Engineer: What is the target?

Analyst: It is a DUF3783 domain-containing protein from Coriobacteriales, possibly just one domain of it. The site combines a loop, a neighboring helix and strand residues. No experiments inform this discussion: the structures and binding effects are all computed predictions.

Engineer: The target sequence is: MPCAVLWGLPSDGEKGASVRAILHDMGVVTRTVTPEHLGDTAGACARLAGFRPAPMPYTGPSPECEEFVLLCGLSDAQVDEYLEKSREAGCVVPHKALLTKINRTWPLNLLMKAVVEEHERLN

The starting nanobody, numbered sequentially along its chain, is: QVQLQESGGGLVQPGGSLRLSCAASGSILSIPAMGWYRQAPGKQREQVATIIMKNFPNYADSVKGRFTISRDNAKNTVYLQMNSLKPEDTAVYYCNAALGFSILGSDQSWGQGTQVTVSS

Here is the predicted structure of the unmutated complex.
């Protein structure tokens, strides 16, 4: 089932609502991450079978990125559609990733850090 | 892009130890994540141990306390120290270097693998 894991995009904010509207119209379920779950694996945040939340709440530093989108189980065409629609609607989230067999076991906060560092390296 | 060569596999009795090495063809200083995965016959490849963002080891539950991953930047090598080996650890072990994680696409390299067999 395709889903999107969202950080820093509150549903009652204009940008967070716009991102959710695009994803919901595409049949993509959205899941909001709260600070205590930043130590859960990316797979657990996406609710993949066999992945469980961390036993203890996250107490580490706040992520460097203010906003983050993790796309899970979308086809290549769906990813392209999300990117185009977010651009057209003016709600582009700069830090974003796809869930993969490599990163699904990573604590979400570390995946975010890796994406921030990758983004800085490429820009 | 980076080429990876595993070594150190072999046949060992239960309770024994092995140390796997993964030598990279170039500097690993800029590689944010390197790790070990394994695949037993008829099973999917699974994560064993990864050093994430250079400093954060991450282990599969089944190997915690028995396996230790380490990274030697001067030698461009990642190690997996495997202690208290069990028959269920029998698999081909693969080294992975992950350089890209964003939506722009996965950028990663795999080694060809080294066989570990734990048998009495």
């Amino acid at each position: 089932m395709p889903c999107a894991v969202l950080w820093g995009l509150p549903s009652d904010g204009e940008k967070g609502a716009s991102v959710r509207a695009i994803l919901h119209d595409m049949g993509v379920v959205t899941r909001t991450v709260t600070p205590e779950h930043l130590g859960d694996t990316a797979g657990a945040c996406a609710r993949l079978a066999g992945f469980r939340p961390a036993p203890m709440p996250y107490t580490g530093p706040s992520p460097e990125c203010e906003e983050f989108v993790l796309l899970c189980g979308l086809s290549d065409a769906q990813v392209d559609e999300y990117l185009e629609k977010s651009r057209e609607a003016g709600c582009v989230v700069p830090h974003k990733a796809l869930l993969t067999k490599i990163n699904r076991t990573w604590p979400l906060n570390l995946l975010m850090k890796a994406v921030v560092e990758e983004h800085e390296r490429l820009n | 892009q980076v080429q990876l060569q595993e070594s150190g596999g072999g046949l060992v009795q239960p309770g024994g130890s092995l140390r796997l090495s993964c030598a990279a063809s170039g500097s690993i200083l800029s590689i944010p994540a390197m790790g070990w995965y394994r695949q037993a016959p008829g099973k999917q490849r699974e994560q064993v141990a990864t050093i994430i963002m250079k400093n954060f080891p991450n282990y599969a539950d089944s190997v915690k306390g028995r396996f230790t991953i380490s990274r030697d930047n001067a030698k461009n090598t990642v190690y997996l120290q495997m202690n208290s080996l069990k028959p269920e650890d029998t698999a081909v072990y693969y080294c992975n270097a992950a350089l890209g994680f964003s939506i722009l696409g996965s950028d990663q390299s795999w080694g060809q693998g080294t066989q570990v067999t734990v048998s009495s």

How do they meet?

Analyst: The binder's Ala33 and Ile52 rest against target Trp106 in the loop, while framework Tyr37 and Trp110 meet target Ile102. CDR2 lies along the target helix around Leu110, and CDR3 reaches target Glu118 and Lys96. Each candidate is compared with the template, the best design so far.

Engineer: What does G100A do in CDR3?

Analyst: Predicted affinity is lower, so Gly100 stays. Both residues only graze target Glu118, which leaves the drop unexplained. The loop may need glycine's backbone freedom.

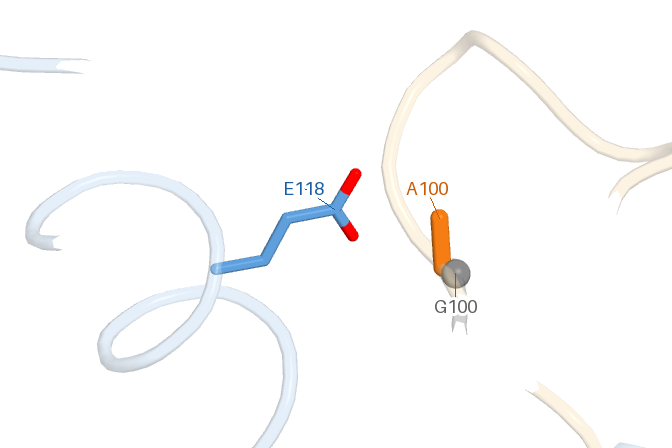
G100A near target Glu118, with the old side chain in gray, the new one in orange and target residues in blue. Each close-up shows one of several predicted models, with close polar atoms joined by dashes; the text follows the consensus of the predictions, so the two can differ.

Engineer: And P32L, in CDR1?

Analyst: It gives higher predicted affinity and becomes the template. Proline has no lasting contact, whereas leucine brushes target Ala114, Glu118 and Arg121. Binder Leu29 gains a backbone hydrogen bond to Arg121, and binder Phe101 shifts from target Ala114 toward target Ile102 and Asn103. Binder Ile103 loses target Val79 and its backbone bond to Lys96. The benefit may come from the loops resettling more than from leucine itself.

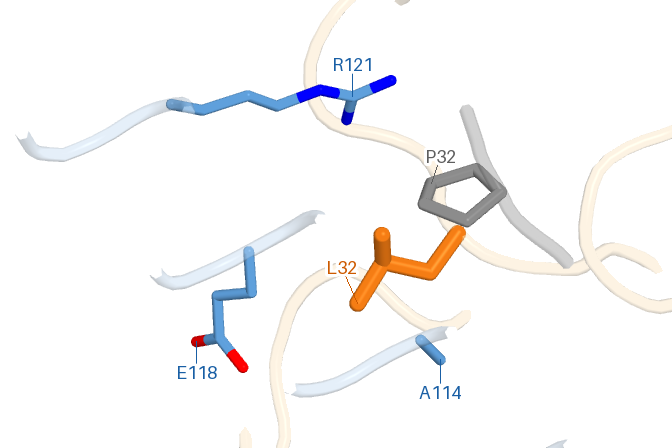
P32L with target Ala114, Glu118 and Arg121.

Engineer: What about N58I in CDR2, with S102R and L104R in CDR3?

Analyst: Predicted affinity is higher, and all three enter the template. Ile58 trades asparagine's hydrogen bond to the target Thr105 backbone for nonpolar contact with Trp106 and Pro107, while binder Gln47 picks up a hydrogen bond to Thr105. Where serine skimmed target Lys96 and Glu118, Arg102 forms a salt bridge and backbone hydrogen bond with Glu118 and touches Leu122. Neither residue at 104 holds a contact. The credit cannot be divided from this candidate.

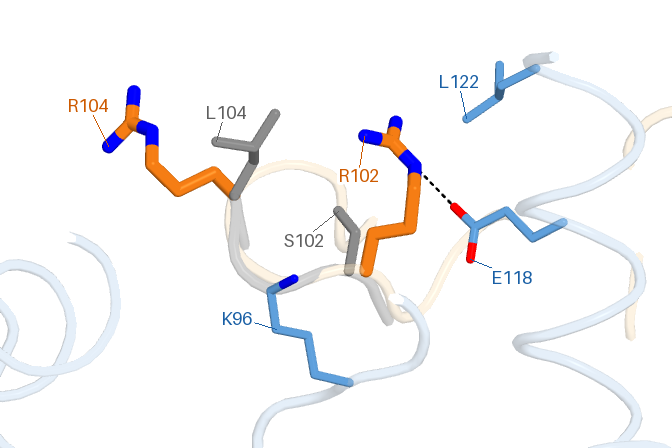
S102R and L104R with target Lys96, Glu118 and Leu122.

Engineer: How does L99H fare in CDR3?

Analyst: Lower in predicted affinity, so Leu99 remains. Either side chain only skims target Glu118. Binder Ser30 loses a backbone hydrogen bond to target Arg121, though contacts appear elsewhere with target Trp106 and Leu83. The more polar histidine may disturb the loops, but the cause is unclear.

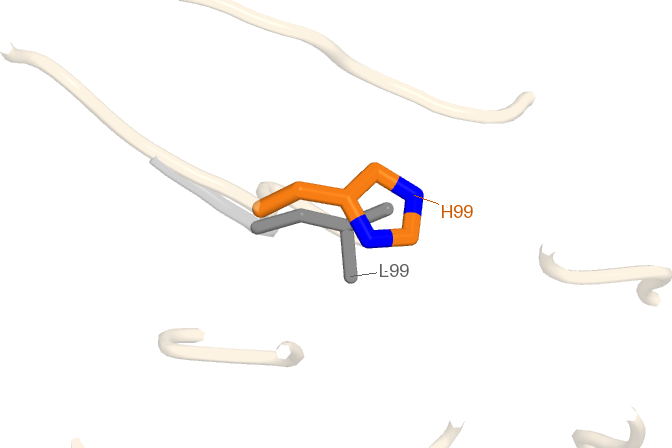
L99H, with no target residue near enough to draw.

Engineer: Suppose S30D and I31E in CDR1 come with F101T in CDR3.

Analyst: Predicted affinity is much lower, and the template stands. Glu31 forms a salt bridge with target Arg121, which isoleucine only grazed, but binder positions 29 and 30 lose their backbone bonds to it. Thr101 hydrogen-bonds to target Glu118 and touches Val115, giving up phenylalanine's contacts with target Ile102, Asn103, Trp106 and Leu111. Lost hydrophobic packing is a plausible cause, though no substitution is isolated here.

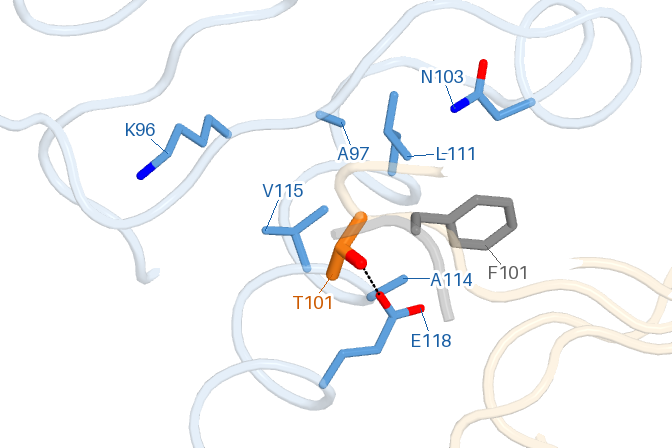
F101T among target residues including Asn103, Leu111, Val115 and Glu118.

Engineer: What happens with R102A in CDR3?

Analyst: Predicted affinity is about the same, and the template keeps arginine. Alanine loses the salt bridge to target Glu118 and the contact with Leu122, but retains the backbone hydrogen bond. That suggests the salt bridge adds little, perhaps because water competes well for charged groups.

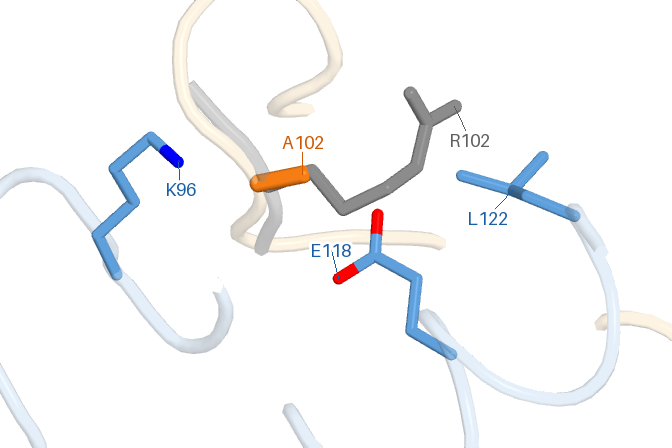
R102A with target Lys96, Glu118 and Leu122.

Engineer: And L29Y in CDR1?

Analyst: There is no real change in predicted affinity, so Leu29 stays. Both residues hydrogen-bond to target Arg121 through the backbone, and the ring adds no contact.

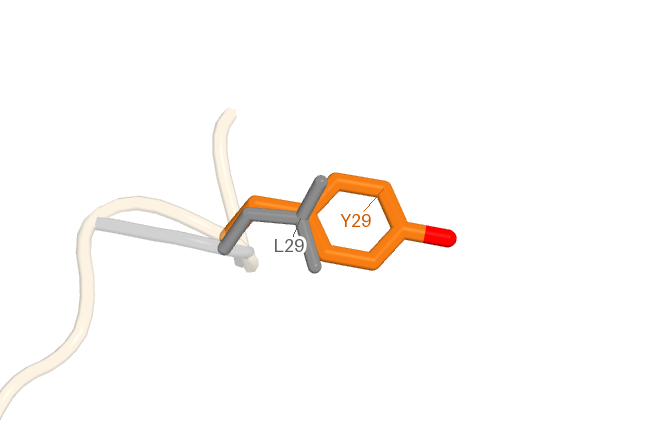
L29Y, with no target residue within drawing range.

Engineer: What does F101L bring in CDR3?

Analyst: Higher predicted affinity, making this the template. Leucine keeps target Trp106, Leu111 and the backbone bond to Glu118, while exchanging target Ile102 and Asn103 for Ala114. Binder Thr50 and Ala98 now touch Trp106, and binder Ile103 reaches target Val79. A smaller side chain that is still substantially hydrophobic seems to let its neighbors settle closer.

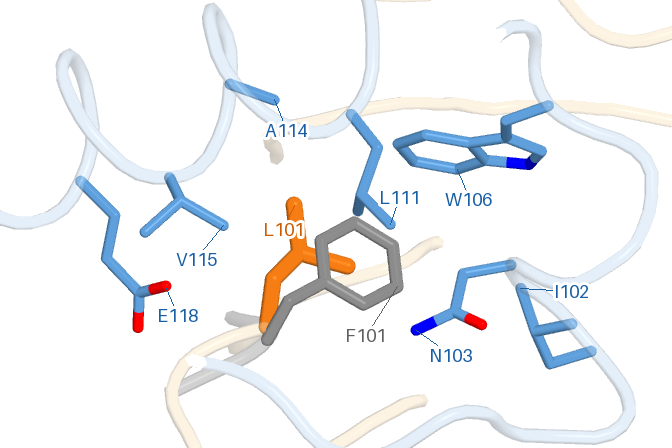
F101L with target residues including Trp106, Leu111, Ala114 and Glu118.

Engineer: How about I103V, also in CDR3?

Analyst: Predicted affinity holds about level, and isoleucine is retained. The shorter valine loses target Leu71, Val79 and Leu83 but keeps Lys96, Ala97 and Leu98, including the backbone-to-backbone bond with Lys96. Pairing with this strand may matter more than the extra reach.

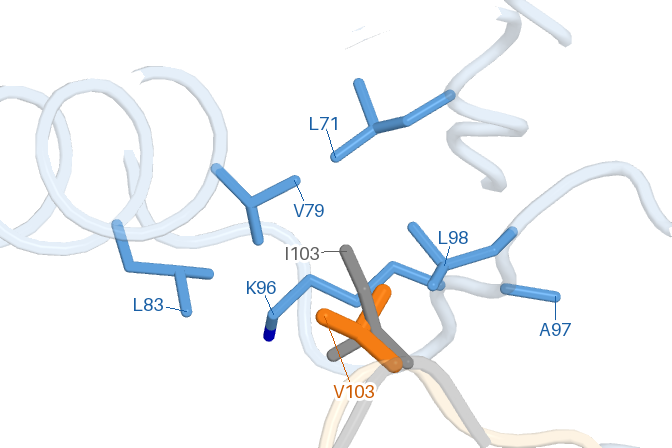
I103V with target Leu71, Val79, Leu83, Lys96, Ala97 and Leu98.

Engineer: What if L32P restores the CDR1 proline?

Analyst: Predicted affinity is essentially unchanged, and Leu32 stays. Leucine now rests against target Glu118, whereas proline only brushes it and Arg121. Binder Ser30 gains contact with Arg121, and binder Leu101 shifts from target Leu111 to Val115. Leucine's earlier advantage apparently depends on the surrounding residues, which have since changed.

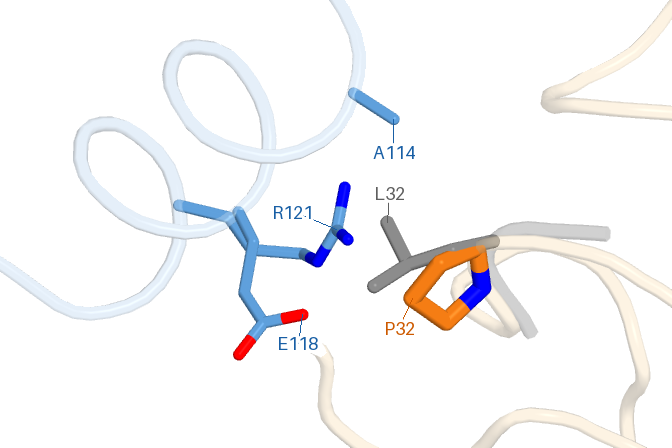
L32P with target Ala114, Glu118 and Arg121.

Engineer: Where does L101A in CDR3 come out?

Analyst: Its predicted affinity is lower, so leucine is kept. Alanine preserves the backbone bond to target Glu118 but loses Trp106, Leu111 and Ala114. Binder Thr50 also leaves Trp106, and binder Gln47 loses its hydrogen bond to target Thr105. A methyl group probably underfills a space that suits leucine and tolerates phenylalanine.

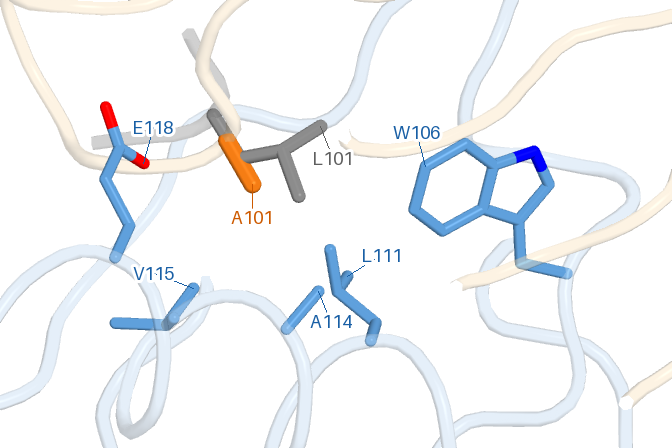
L101A with target Trp106, Leu111, Ala114, Val115 and Glu118.

Engineer: What about L29E in CDR1?

Analyst: Predicted affinity hardly moves, and neither does the template. Glutamate makes the same backbone bond to target Arg121, with no salt bridge. As with tyrosine, the side chain seems to matter little.

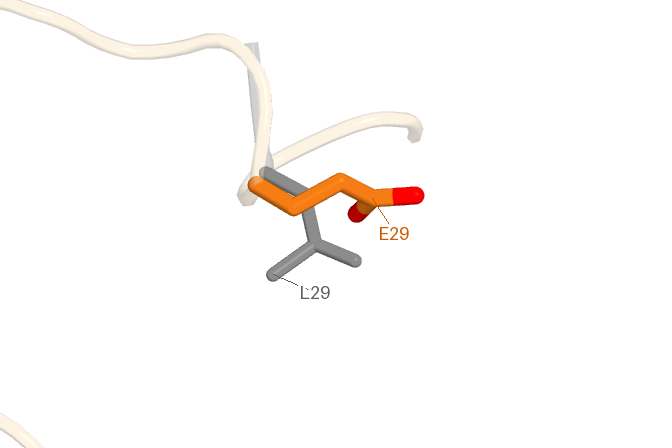
L29E, with no target residue close enough to appear.

Engineer: And S30D alone, in CDR1?

Analyst: It leaves predicted affinity about the same, so Ser30 remains. Serine only grazes target Arg121 in this template, while aspartate bonds to it through the backbone. This hints that the earlier large drop owed more to I31E, F101T or the combination, though the template differs.

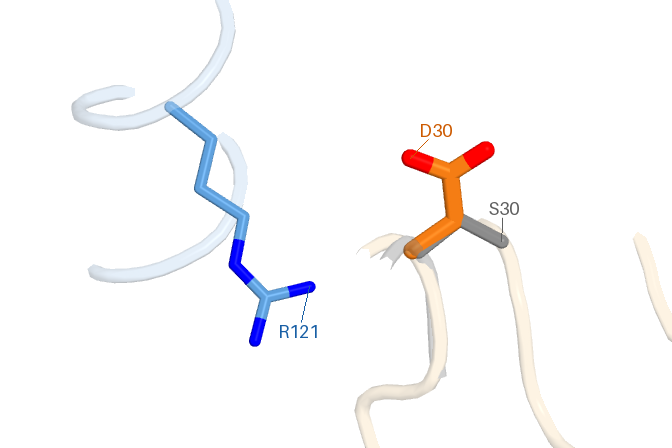
S30D beside target Arg121.

Engineer: How does L32V in CDR1 do with T50D and F56I in CDR2?

Analyst: Predicted affinity is lower, and none is adopted. Val32 still contacts target Glu118. Asp50 adds a hydrogen bond to threonine's contact with target Trp106, but binder Ala98 loses that ring. Ile56 only skims target Leu110, where phenylalanine lay against both Leu110 and Lys113. Burying a charge or losing aromatic coverage could each be costly, and these effects cannot be separated.

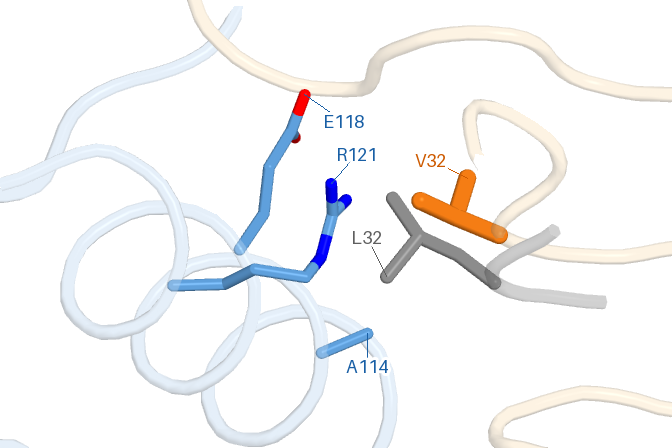
L32V with target Ala114, Glu118 and Arg121.

Engineer: What does I52L do in CDR2?

Analyst: Predicted affinity is far lower, so Ile52 stays. Leucine keeps target Leu110 but loses Trp106. Binder Met53 also loses target Lys113, Ala114 and Glu117, although binder Lys54 and Ile58 find new contacts. Since the two side chains are isomers, shape is the likely reason: isoleucine branches nearer the backbone, which may hold CDR2 against both loop and helix.

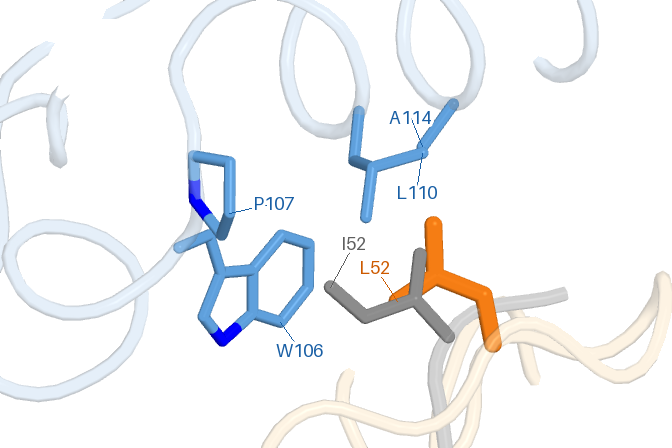
I52L with target Trp106, Pro107, Leu110 and Ala114.

Engineer: Which design is best overall?

Analyst: The one carrying P32L, N58I, F101L, S102R and L104R. Its predicted affinity is much higher than the start's, and its modelled interface is confident. In this model, binder Arg104 also forms a salt bridge with target Asp80, whose value is untested.

Its sequence is: QVQLQESGGGLVQPGGSLRLSCAASGSILSILAMGWYRQAPGKQREQVATIIMKNFPIYADSVKGRFTISRDNAKNTVYLQMNSLKPEDTAVYYCNAALGLRIRGSDQSWGQGTQVTVSS

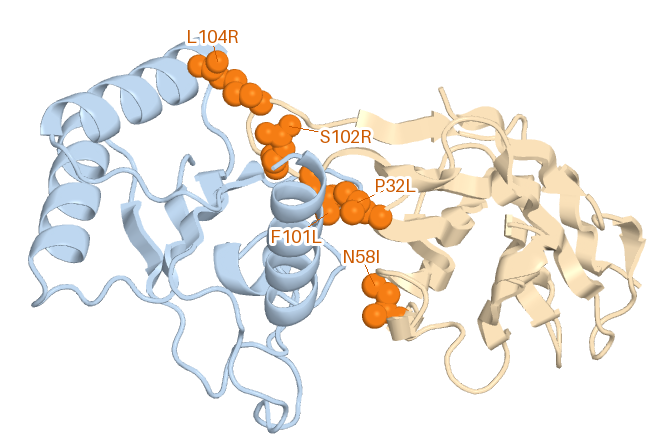
The whole final complex, with the target in pale blue, the binder in pale orange and the side chains that differ from the start as orange spheres.

Engineer: So what does this target want from a binder?

Analyst: The predictions favor well-fitted hydrophobic side chains around target Trp106 and the helix face bearing Leu110, Leu111 and Ala114. On the binder, the clearest preferences are isoleucine at 52 and leucine at 101. Met53, Phe56 and Ile58 extend that surface, and Tyr37, Gln108 and Trp110 cover target Ile102, though none of these is tested alone.

Binder positions 29, 102 and 103 make backbone hydrogen bonds to target Arg121, Glu118 and Lys96, respectively, and tolerate the single substitutions tried. The predictions also favor keeping Gly100 and Leu99 despite their slight contacts. They argue against shrinking position 101 to alanine, changing the branching at 52, or trading hydrophobic packing for extra salt bridges and hydrogen bonds.